Fitting a nanobody to a DUF2218 protein

A protein surface that mixes charged and oily side chains poses an awkward problem: a binder has to cover the oily parts without stranding the charges beside them. This largely helical site, on a DUF2218 domain-containing protein from Leucothrix, is such a surface, and our binder is a nanobody. Every structure and binding outcome here is computed, and none is measured.

Target: MKYLSNTQVSAEKSQRYINSLGKHFARKIPVDFEENEIIIRFEMGICTMSAAGEEMNFVCAANSSDDLEIVKDVIGSHIIKYGELKEVTVTWTDQT

Starting nanobody: QVKLQQSGGGLVQPGGSLRLSCAASESIRRIREMGWYRQAPGNQRELVATIFFEIDEDYADSVKGRFTISRDNAKNTVYLQMNNLEPGDTAVYYCNLERAVSPGNGPAYWGQGTQVTVSS

Backbone model:
Amino acid sequence: MKYLSNTQVSAEKSQRYINSLGKHFARKIPVDFEENEIIIRFEMGICTMSAAGEEMNFVCAANSSDDLEIVKDVIGSHIIKYGELKEVTVTWTDQT
Amino acid sequence: QVKLQQSGGGLVQPGGSLRLSCAASESIRRIREMGWYRQAPGNQRELVATIFFEIDEDYADSVKGRFTISRDNAKNTVYLQMNNLEPGDTAVYYCNLERAVSPGNGPAYWGQGTQVTVSS
Repeated sequence: MKYLSNTQVSAEKSQRYINSLGKHFARKIPVDFEENEIIIRFEMGICTMSAAGEEMNFVCAANSSDDLEIVKDVIGSHIIKYGELKEVTVTWTDQT
Repeated sequence: QVKLQQSGGGLVQPGGSLRLSCAASESIRRIREMGWYRQAPGNQRELVATIFFEIDEDYADSVKGRFTISRDNAKNTVYLQMNNLEPGDTAVYYCNLERAVSPGNGPAYWGQGTQVTVSS
């Protein structure tokens, strides 16, 4: 996929957080739980989540800029939807 | 201005099923939240179901287990599958979407309403 964006978000329980997000999405869409990352497979693109220390990394990929913006919006909205990260501002770095 | 065109209502016996449809005049891909409300004569409009993107569904207690909300972004349509209908489900049903452009709400748009009648 040619359109990429990433964000990093701090959380005390980083691995637990991305595991919970992955399980939440897996109720509705395909999610792969791999050794070092969790891959959410939307119809319009993917998001790869990983954690190291107190840092979570989210890499969104799509085949168009419009689809990339949708993936970013879905992921960004869910990062801040649950209590402990509710006040966090998610800032994306686009790779063009 | 987004237009919402509803269909699928009608008369049904208790225990029956109906599927309501609500077609939007524009893409719904970026719409965060869509929903269904209902209003019986003499009552206030009440929330029935909401869907956040295609992921998070929420339901009024009175319809949990019987109703299912879904959306089809390719068809710009949101659905309400209503099973095991009861006379208390008789109402005019309205679909709703809120056009959000950030972590807030934008303008709300409503469908024209469709009558659902469950015979006694």

Numbering runs sequentially along each chain, with no antibody scheme. Each step makes a swap in the running best, initially the starting nanobody.

Does D56L make this binder stickier to the target? Prediction: no, far less sticky. The binder's D56, in the CDR2 loop, hydrogen bonds to target H24 and H78 and forms a salt bridge with K81. Leucine's side chain can do neither, and the variant finds no reliable pose.

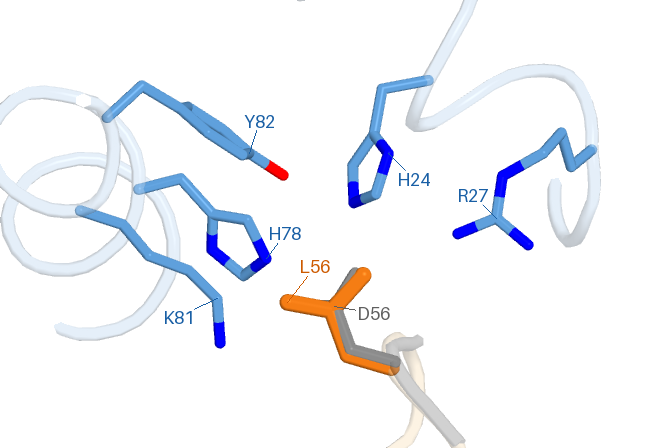
D56L laid onto the earlier pose near target H24, H78 and K81, with the old side chain gray, the new one orange and target residues blue. Dashes in these pictures mark polar contacts in a single prediction; the text counts only contacts that most of the models share.

Is F52I a neutral change for binding? Prediction: no, it's detrimental. F52, also in CDR2, rests against target S77 and H78. With isoleucine the docking becomes uncertain, perhaps because a branched chain cannot reproduce the ring's flat face.

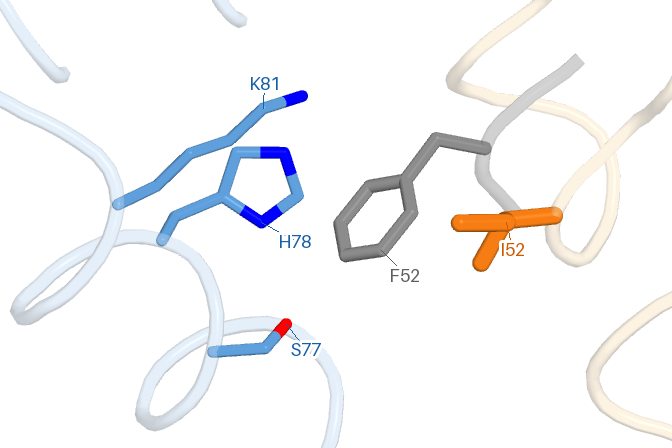
F52I beside target S77, H78 and K81.

Does I55Q cost us anything in binding? Prediction: yes, a great deal. I55 in CDR2 nestles against the target's hydrophobic F25 and I29. Glutamine brings a polar amide to that oily patch, a likely mismatch, and no convincing complex emerges.

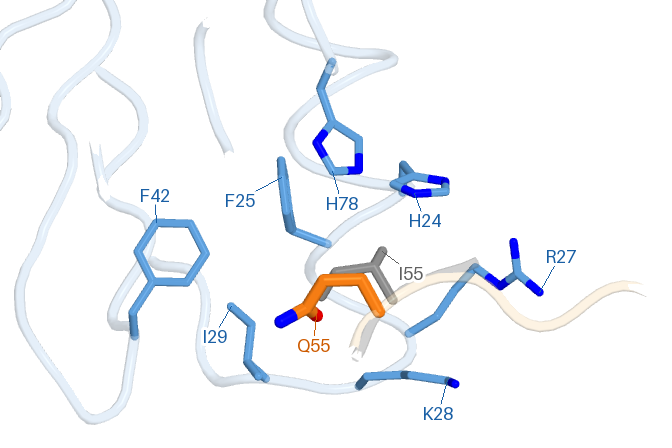
I55Q near target F25, I29 and H78.

Does D56E make the binder stickier? Prediction: no, much less sticky. Glutamate keeps the negative charge, yet the binder's placement is unresolved. Its extra carbon probably carries the carboxylate past the spot where aspartate meets target H24, H78 and K81.

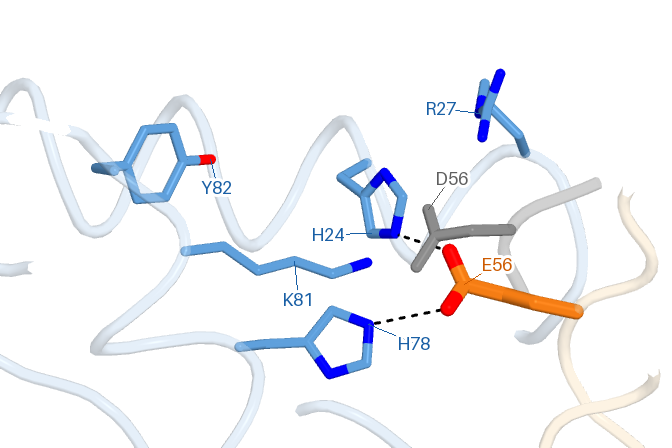
D56E near target H24, H78 and K81.

Is D56N neutral, then? Prediction: no, it's strongly detrimental. Asparagine keeps aspartate's size but trades the charge for an amide, and it too gives no dependable pose. Together, the swaps here suggest that this polar corner of the target needs both short reach and a carboxylate.

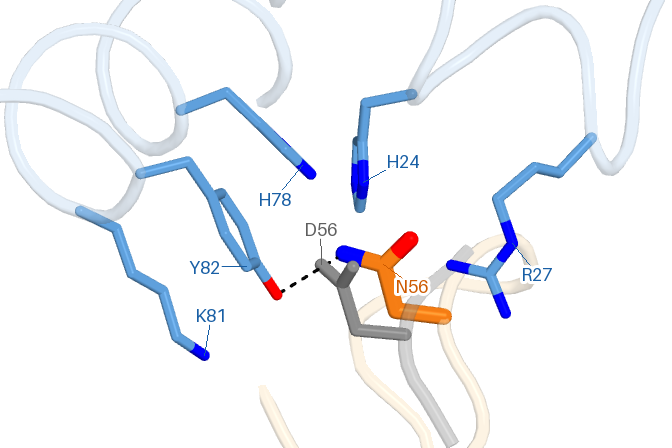
D56N among target H24, H78, K81 and Y82.

Does F53K cost any binding? Prediction: yes, much is lost. F53 in CDR2 lies against D73 and V74 on a target helix. Lysine could in principle pair with D73, but it gives up the ring's broad surface, and the binder has no clear seat.

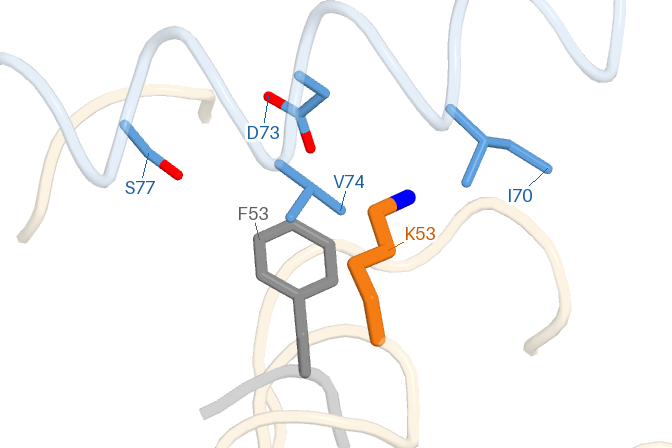
F53K beside target I70, D73 and V74.

Does F53I make for a stickier binder? Prediction: no, a far less sticky one. Isoleucine keeps the position hydrophobic, yet no trustworthy arrangement replaces the ring's contact with target D73 and V74. Oiliness alone appears insufficient.

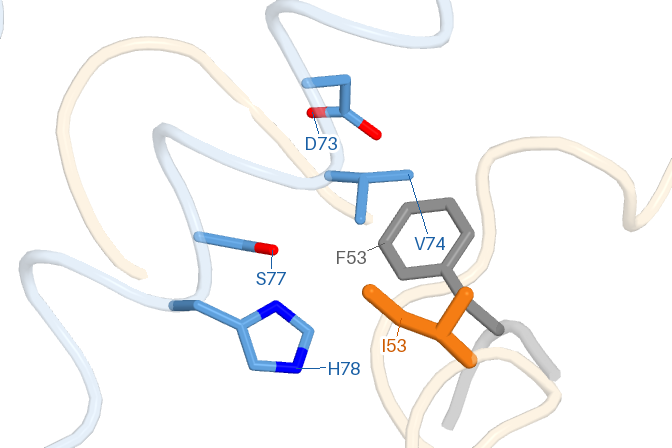
F53I beside target D73, V74 and S77.

Is I55R neutral as far as binding goes? Prediction: no, it's very harmful. Arginine puts a long, charged chain where isoleucine meets target F25 and I29, and the pose is left in doubt. Like glutamine, it probably suits this nonpolar patch poorly.

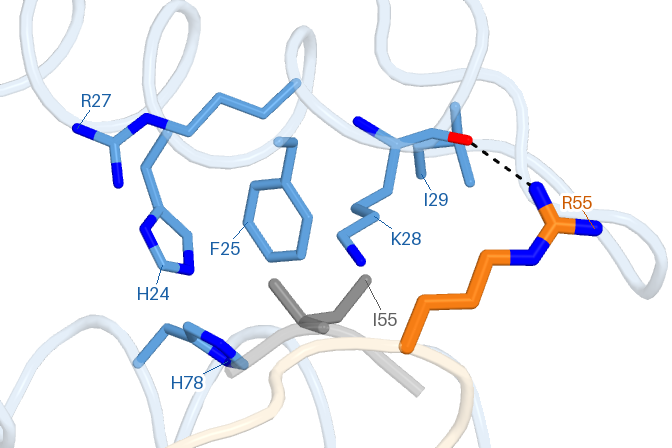
I55R near target F25, K28 and I29.

Does E54D cost us anything? Prediction: no, it gains a lot of binding. E54 in CDR2 only grazes target K28 and I29, and the shorter aspartate just brushes K28. Meanwhile, the binder's D56 loses its salt bridge to target K81. These contacts don't explain the gain, though a shorter side chain may let the loop settle better. E54D joins the running best.

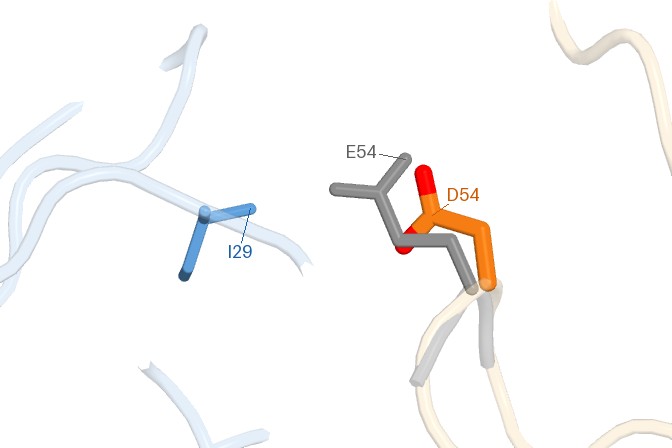
E54D beside target I29.

Does F53A make this new running best stickier? Prediction: no, far less sticky. Alanine leaves only a methyl group where the ring covers target D73 and V74. No credible docking results, presumably because so much packing surface is gone.

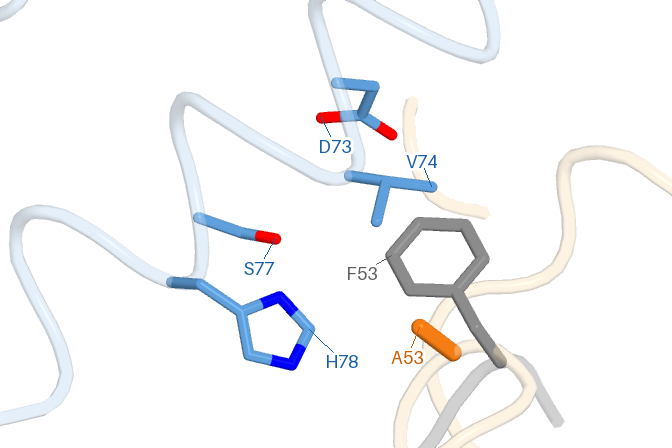
F53A laid onto the earlier pose, near target D73, V74, S77 and H78.

Is A100Y a neutral change? Prediction: no, it's detrimental. Neither alanine nor tyrosine at this CDR3 position makes lasting contact with the target. Elsewhere, the binder's I55 loses its packing against target H78, so the bulky ring may disturb the interface indirectly.

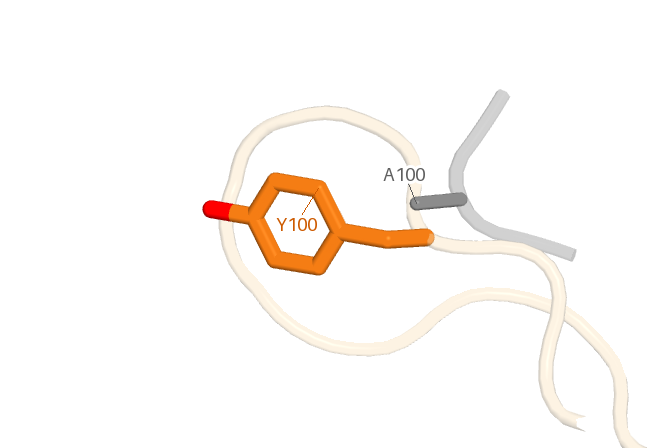
A100Y, with no target residue close enough to draw.

Does R32P cost us binding? Prediction: yes, heavily. R32 in CDR1 forms a salt bridge with target D73. Proline removes the charge and constrains the backbone, and either effect could explain why the variant lacks a well-defined pose.

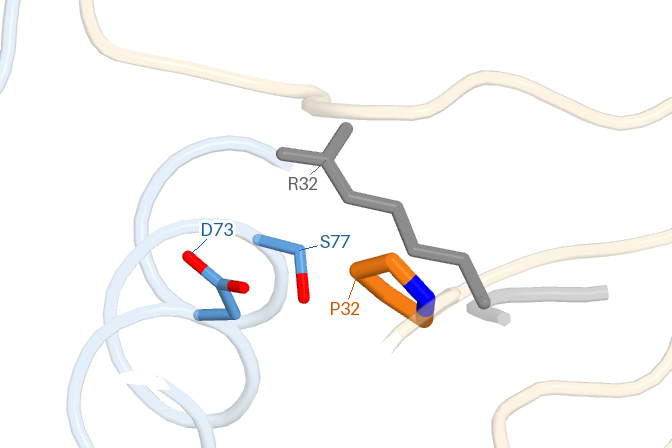
R32P near target D73 and S77.

Does E57L make the binder stickier? Prediction: no, much less sticky. E57 in CDR2 pairs its negative charge with target K28. Leucine cannot make that salt bridge, a plausible reason the complex no longer takes a definite shape.

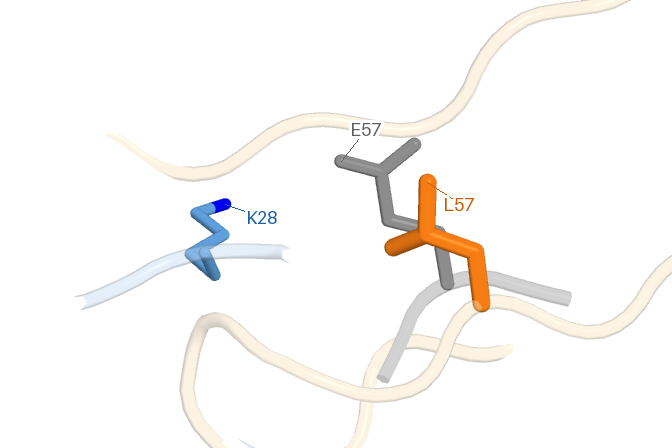
E57L beside target K28.

Is F53L neutral for binding? Prediction: no, it's strongly detrimental. Leucine is a common stand-in for phenylalanine, but here the fit against target D73 and V74 gives way to an uncertain placement. With lysine, isoleucine and alanine also falling short, the flat aromatic ring looks important.

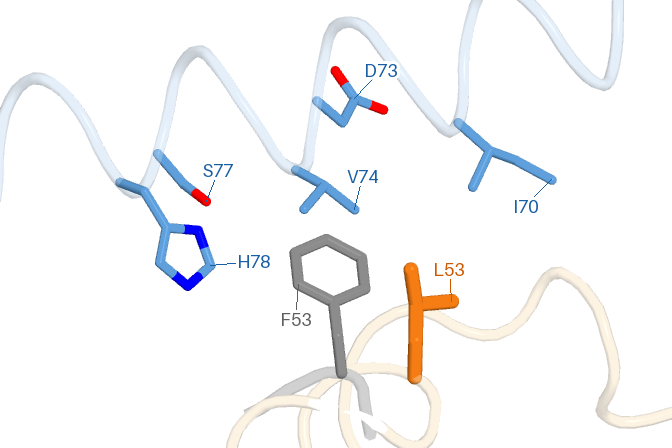
F53L near target I70, D73 and V74.

Does F52L cost anything in binding? Prediction: yes, a lot. Leucine still touches target H78 but drops phenylalanine's contact with S77. The binder's D56 regains its salt bridge to target K81, which evidently does not compensate. As with isoleucine, the likely shortfall is the missing ring.

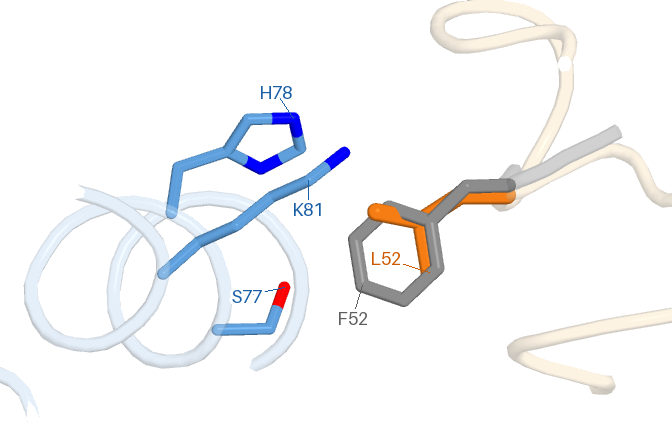
F52L beside target S77, H78 and K81.

Does D54N make this binder stickier? Prediction: yes, stickier. Like aspartate, asparagine only skims target K28, so the contacts offer no explanation. The charge seems dispensable here, and removing it may ease repulsion from the binder's nearby D56 and E57. D54N is carried forward.

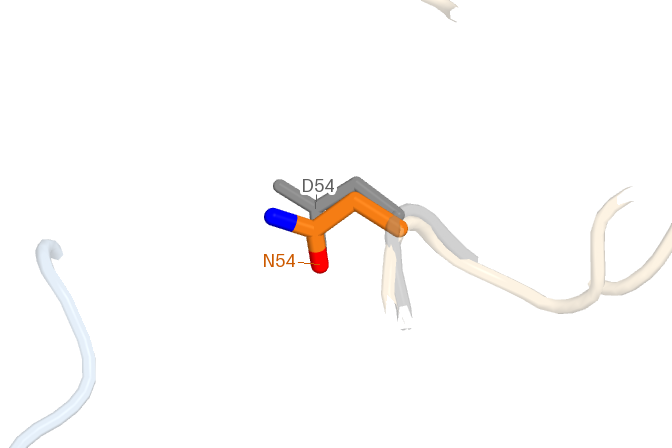
D54N, with no target residue near enough to show.

That makes the D54N variant the best design overall. It differs from the start only by E54N and is predicted to bind far better, though confidence in its modelled interface is moderate.

Final nanobody: QVKLQQSGGGLVQPGGSLRLSCAASESIRRIREMGWYRQAPGNQRELVATIFFNIDEDYADSVKGRFTISRDNAKNTVYLQMNNLEPGDTAVYYCNLERAVSPGNGPAYWGQGTQVTVSS

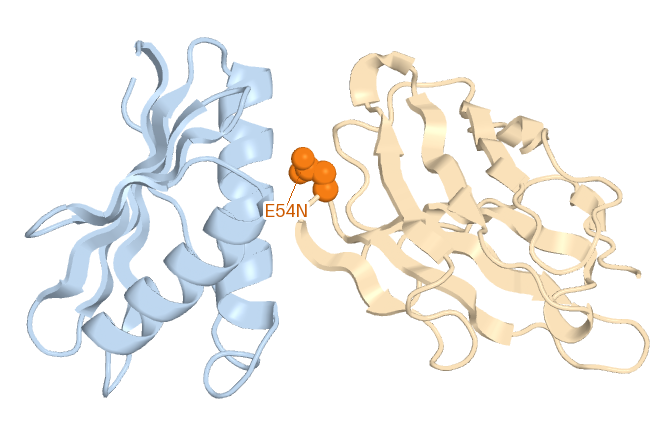
The whole final complex, with the target pale blue, the binder pale orange and the changed side chain at position 54 as orange spheres.

So what does this target want from a binder? The predictions favor an interface built around CDR2. Keep aromatic rings at binder positions 52 and 53: in the final model, F52 lies on target S77, H78 and K81, and F53 on D73 and V74. Position 55 suits a hydrophobic side chain, with isoleucine contacting target F25, I29 and H78 while its backbone hydrogen bonds to R27. Position 56 favors aspartate specifically, which ends up hydrogen bonding to target H24, H78 and Y82 and resting against K81 without a salt bridge.

The predictions also favor keeping opposite charges paired, binder E57 with target K28 and binder R32 with target D73. In CDR1, R29 also pairs with target D67 and joins R30 against target I70, though neither arginine is tested by a swap. At position 54, which hardly meets the target, short and neutral asparagine does best of the residues tried.

The changes to avoid, by these predictions, are trading either ring for a nonaromatic chain, putting polar groups at 55, altering the length or charge of D56, stripping the charge from 32 or 57, and adding tyrosine's bulk at 100.